The target is a DUF3883 domain-containing protein from Myxococcaceae bacteria. Its site spans helices, strands and loops, mixing hydrophobic side chains with charged ones.

Target sequence: MARSFSMRGVQGAADRAVQHVRSHLLAQAPGSRVHDVQEDPRFQHRGVDLLWELPTGEVRGVEVKGDRQPRRRNYFFELVSNVERDTPGCFLYSSADLLTYVFLAQGELHLLPLRAVREWFLPRARLYSLKRAFTQTGAVRYTTVGAVVPVREVLEAVAEVQVVRLPRATSAPPSPAAA

The starting minibinder, 65 residues long: DDYERLIGKEFKKNLTEFFKQNGDDDDDDPLFEFIYDFLEIIASSDNEEEFFKALKDFKKKFLKK

All structures and binding outcomes here come from computation, not measurement.

## Candidate 1

What do I7Q and G8E do in the binder's first helix?

Prediction: Binding is much weaker. Both positions had little contact; now the binder sits differently, with Gln7 hydrogen-bonding to the backbone of target Pro123 and Glu8 pairing with target Arg126. Neither mutation can be blamed alone.

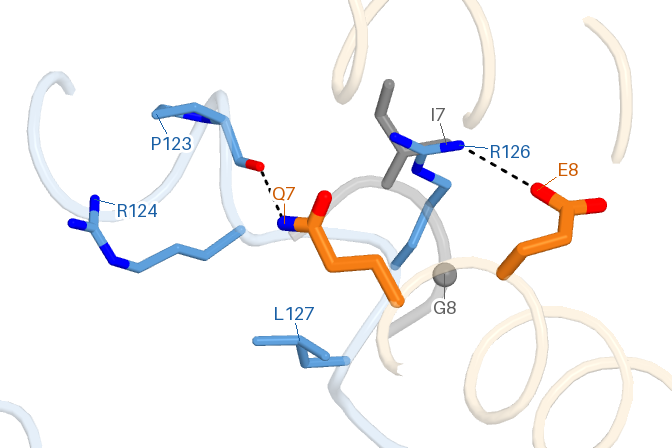
I7Q and G8E near target Pro123 and Arg126, with old side chains overlaid in gray, new ones orange and target residues blue. In every panel, a dashed line is a polar contact in that particular model; a bond that most other predictions lack is treated as absent in the text.

## Candidate 2

How do G8A, F19I, L39N and E40S fare across the first two helices?

Prediction: They are expected to hurt badly, and no reliable pose emerges. Binder Leu39 lay against target Leu79, Leu92, Leu122 and Ala125, a greasy patch that probably suits polar asparagine poorly. Binder Glu40's salt bridge to target Arg126 also goes.

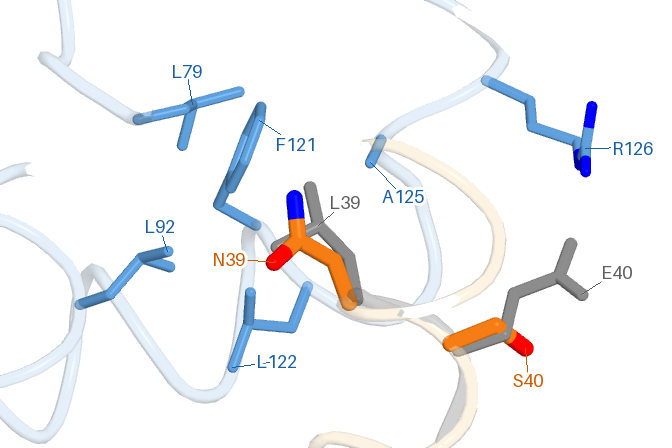
L39N and E40S on the parent pose, near target Leu79, Leu122 and Arg126.

## Candidate 3

What follows from I35V and A43V in helix 2?

Prediction: The modelled interaction gets far weaker, and the pose changes. Binder Val35 keeps isoleucine's partners, but Val43 loses alanine's packing on target Leu122 and Pro123. A branched side chain may fit poorly there.

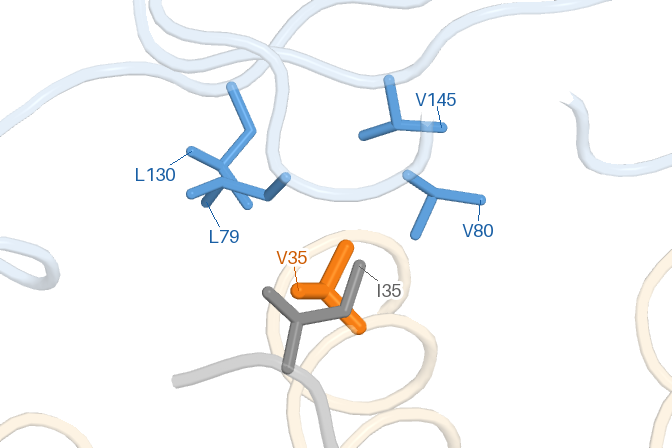
I35V beside target Leu79, Leu130 and Val145.

## Candidate 4

What if G8E in helix 1 accompanies I42V in helix 2?

Prediction: Binding is stronger. Binder Glu8 packs against target Pro88 and Tyr93, which glycine only grazed, and glutamate also favors a helix more. These gains may outweigh binder Val42's reduced contact with target Leu122. G8E also appeared in candidate 1, so context seems to matter. Both mutations enter the parent sequence, the best design so far.

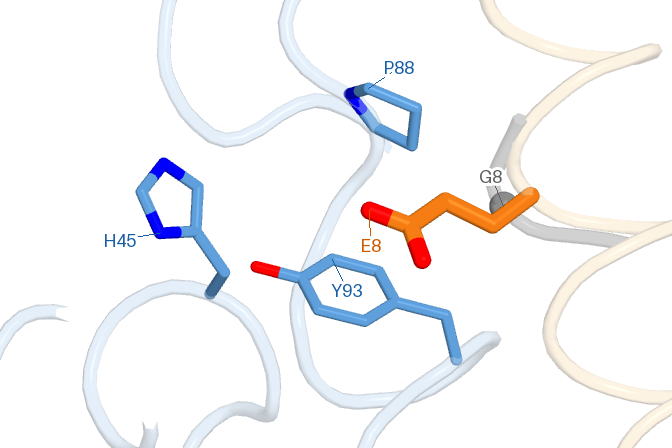
G8E beside target Pro88 and Tyr93.

## Candidate 5

How does helix 1 respond to E8D and F19P?

Prediction: The pair is expected to hurt greatly. In an altered pose, binder Asp8 loses the packing on target Pro88 and Tyr93, and Pro19 loses phenylalanine's contact with target Val83. Aspartate's shorter reach and proline's tendency to break helices could both contribute.

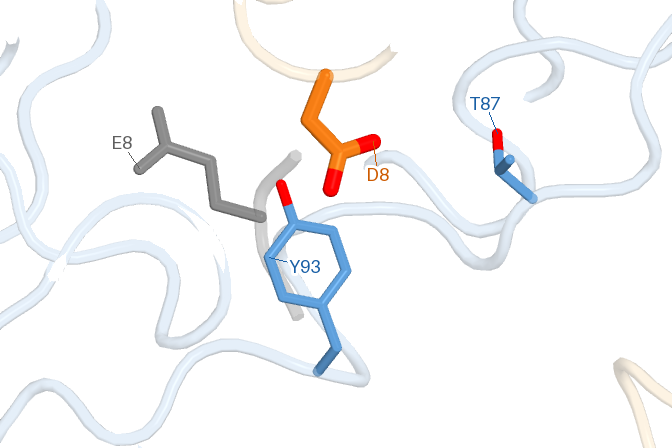
E8D near target Thr87 and Tyr93, with the parent overlaid.

## Candidate 6

What happens with F11W, K12R and F19L in helix 1, plus D37F in helix 2?

Prediction: Binding is far weaker, with no dependable pose. Binder Phe11 fitted against target Val80, Pro88 and Leu92, where tryptophan may be too large. Phenylalanine also cannot replace binder Asp37's salt bridge to target Arg126.

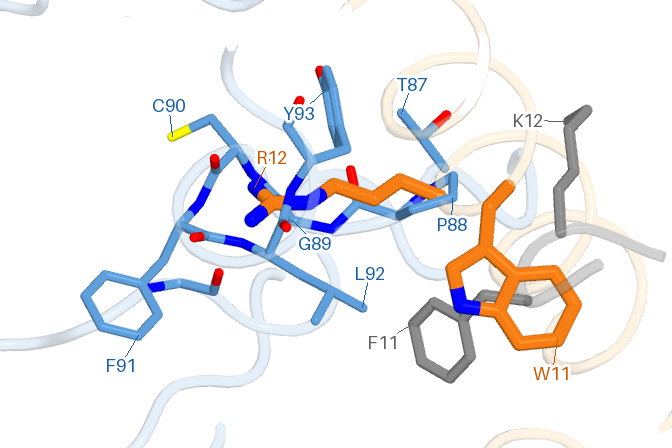
F11W and K12R on the parent pose, near target Pro88 and Leu92.

## Candidate 7

Do R5K, E8D and F11H in helix 1, with D25E in the following loop, help or hurt?

Prediction: They are expected to hurt severely. The binder repositions, with His11 against target Tyr142 and Asp8 merely brushing target Ser81. More polar histidine may be a poor match for phenylalanine's hydrophobic patch.

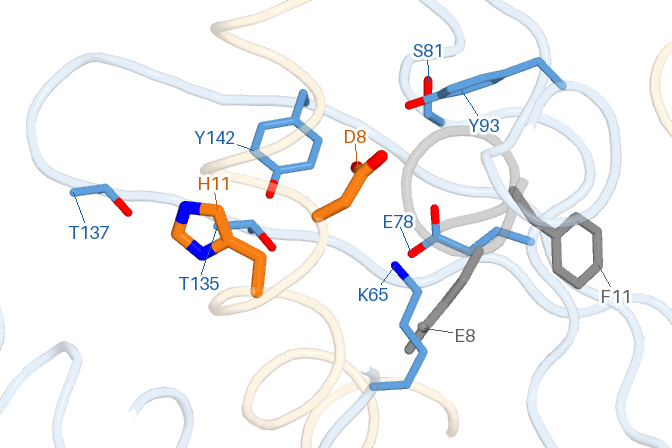
F11H and E8D near target Ser81 and Tyr142, with the parent overlaid.

## Candidate 8

What about E8Q, F11H, D25E and D28E, running from helix 1 into helix 2?

Prediction: The modelled interaction gets much weaker. In a different pose, binder His11 hydrogen-bonds to target Glu78, while Glu28 lacks aspartate's salt bridge to target Arg132. Both F11H candidates change pose, suggesting that phenylalanine helps seat the binder, though neither isolates it.

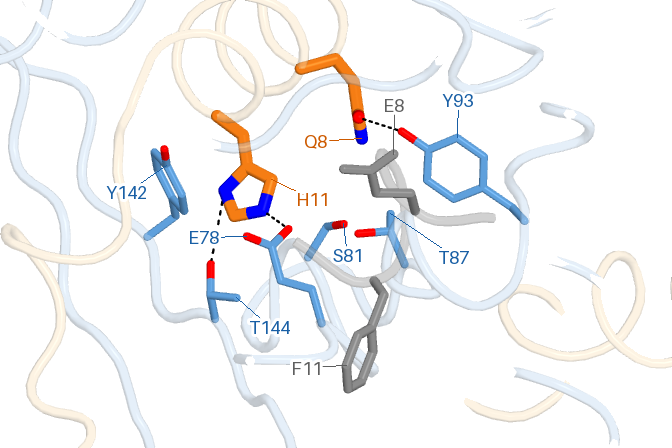
F11H and E8Q near target Glu78, Tyr93 and Tyr142, with the parent overlaid.

## Candidate 9

What comes of L15N in helix 1 and Y36Q in helix 2?

Prediction: Binding is much weaker, and the binder's placement is uncertain. Its Leu15 rested on target Val80 and Asp86; its Tyr36 covered target Ala125, Arg126 and Leu130 and hydrogen-bonded to the Tyr128 backbone. Polar amides probably cannot supply that packing.

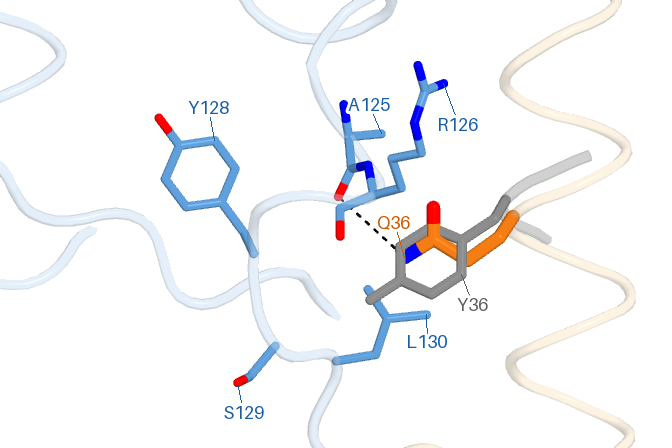
Y36Q near target Arg126, Tyr128 and Leu130.

## Candidate 10

How do K12W, E33W, Y36E and F38T affect the two helices' grip?

Prediction: The modelled interaction gets far weaker, leaving no trustworthy pose. The binder gives up Tyr36's ring, Glu33's salt bridge to target Arg126, and the Lys12 amine that reached the backbone of target Arg85 and Asp86. Any of these losses could matter.

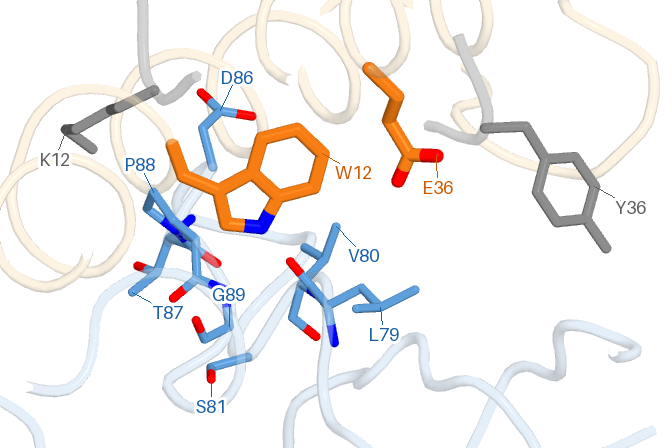
K12W and Y36E on the parent pose, with target Leu79, Asp86 and Pro88.

## Candidate 11

What do D1S and K65Q at the ends, R5E in helix 1 and D24K in the loop do?

Prediction: Together they are expected to help. Binder Lys24 trades aspartate's salt bridge to target Arg132 for one to Asp86, and hydrogen-bonds to the backbone of target Val83 and Glu84. R5E removes a positive charge near target Arg46, plausibly easing repulsion. The ends make no lasting contact. All four join the parent sequence.

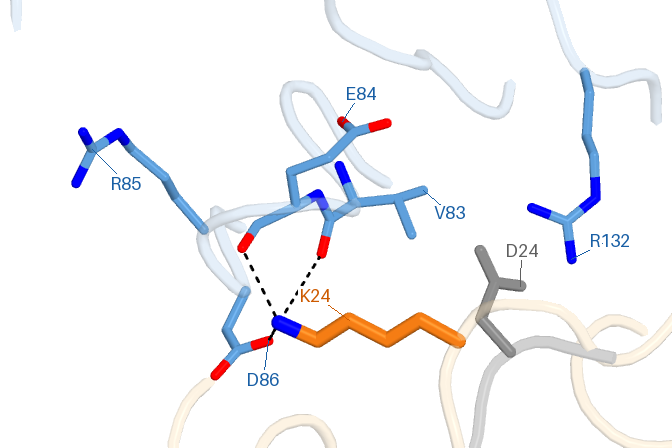
D24K among target Val83, Glu84, Asp86 and Arg132.

## Candidate 12

How does helix 2 take D28E and I35T?

Prediction: Binding is far weaker, without a reliable pose. Threonine puts a hydroxyl where binder Ile35 met target Leu79, Leu130 and Val145, probably an unfavorable setting. Binder Glu28 keeps its charge, but its length may disturb pairing with target Arg132.

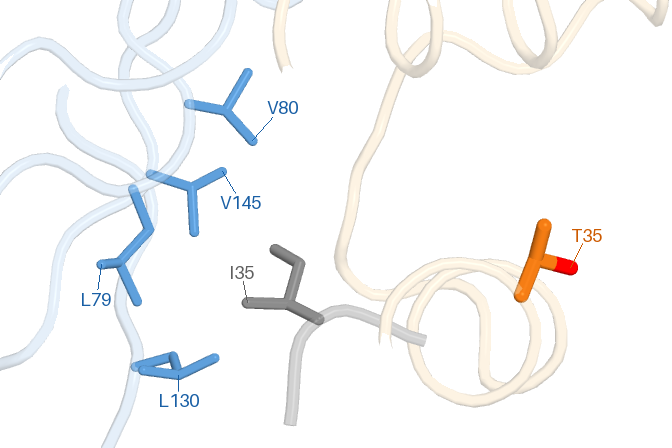
I35T on the parent pose, near target Leu79, Leu130 and Val145.

## Candidate 13

What is the effect of E33R and E40L, both in helix 2?

Prediction: They are expected to hurt greatly, and no clear pose forms. Both binder glutamates paired with target Arg126. Removing their negative charges and adding a positive one likely replaces attraction with repulsion.

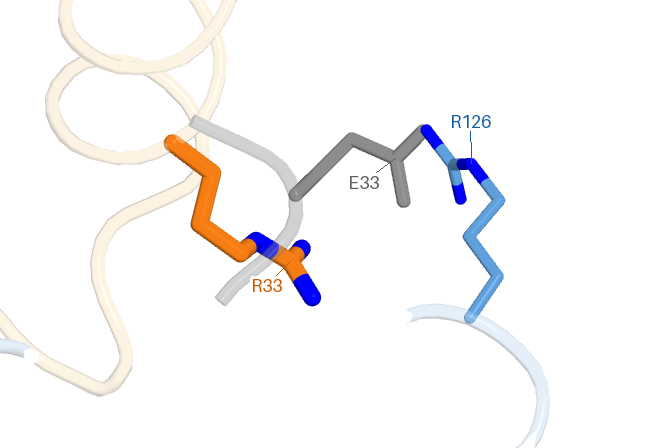
E33R on the parent pose, beside target Arg126.

## Candidate 14

What happens with D26V in the loop and F38Y in helix 2?

Prediction: The modelled interaction gets stronger. Binder Asp26 only skimmed target Arg132; now Val26 and Lys24 both make backbone hydrogen bonds to it, suggesting a better-seated loop. Binder Tyr38 gains a light touch on target Tyr93, and binder Phe11 now packs there too. The parent sequence takes both mutations.

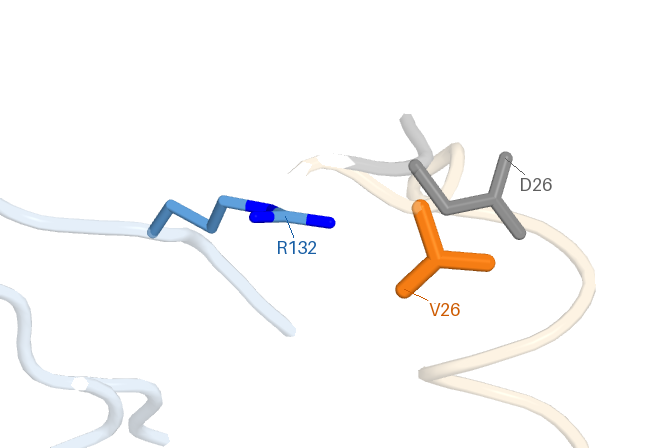
D26V beside target Arg132.

## Candidate 15

How do I7V, K12A, K24M and F32D fare across both helices and the loop?

Prediction: Binding is much weaker. The binder loses both lysines' hydrogen bonds to the target's Val83–Asp86 stretch, along with Ile7's packing on target Tyr93. Binder Asp32 keeps only target Leu130 of phenylalanine's partners, and its charge probably suits that surface poorly.

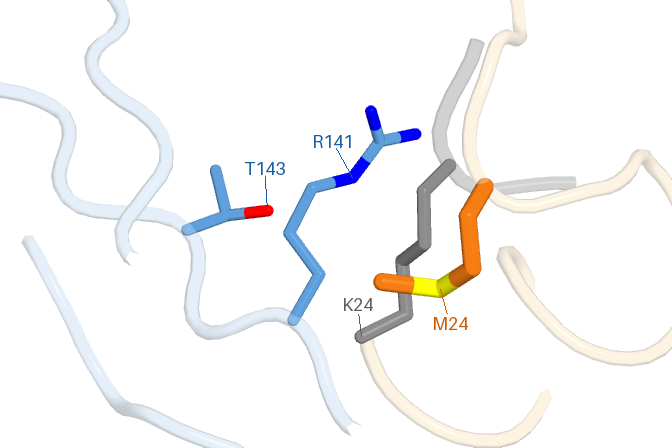
K24M near target Arg141 and Thr143, with the parent overlaid.

## Candidate 16

What do K12L and F19L do in helix 1?

Prediction: The modelled interaction gets weaker. Binder Leu12 still rests on target Pro88 but cannot make lysine's hydrogen bonds to the Arg85 and Asp86 backbone. Binder Leu19 only brushes target Val83, where phenylalanine packed. Both losses may loosen this edge.

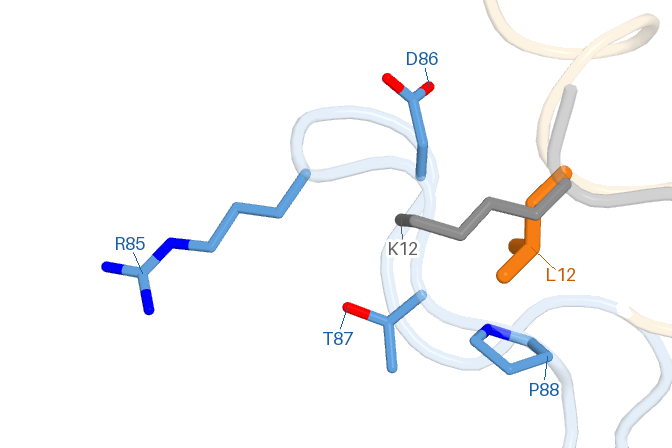
K12L near target Arg85, Asp86 and Pro88.

## What this target wants

Candidate 14 is the best overall, with predicted binding far stronger than the start. It carries D1S, R5E, G8E, D24K, D26V, F38Y, I42V and K65Q.

Final sequence: SDYEELIEKEFKKNLTEFFKQNGKDVDDDPLFEFIYDYLEIVASSDNEEEFFKALKDFKKKFLKQ

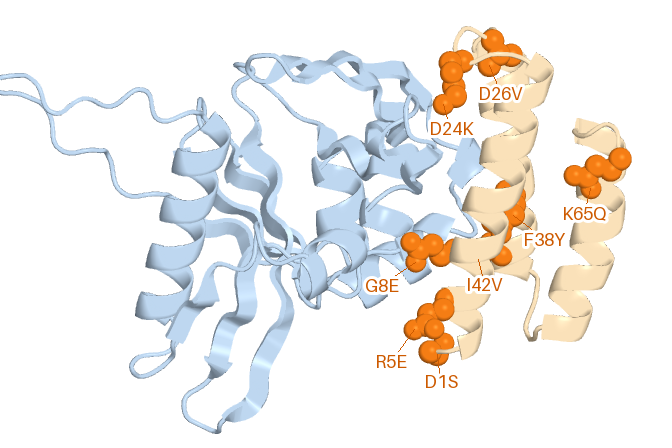
The final complex, with the target pale blue, the binder pale orange and changed side chains as orange spheres.

Because mutations always came in groups, individual preferences are inferences. The predictions favor a hydrophobic face on two helices. Binder Phe11, Leu15 and Phe19 cover target Val80, Val83 and Pro88, while binder Ile7 and Glu8 reach target Tyr93. Binder Phe32, Ile35, Tyr36 and Leu39 cover the patch around target Leu79, Leu122 and Leu130, with the binder's small Ala43 at its edge.

Around this core, the predictions favor lysines at binder positions 12 and 24 for the target's Val83–Asp86 stretch, and a loop making backbone hydrogen bonds to target Arg132. Acidic binder side chains complete the rim: Glu4 for target Arg115, Asp28 for target Arg132, and Glu33 and Asp37 for target Arg126.

They disfavor polar replacements in the hydrophobic face, extra bulk at binder positions 11 and 43, proline in helix 1, and positive charge near target Arg46 or Arg126.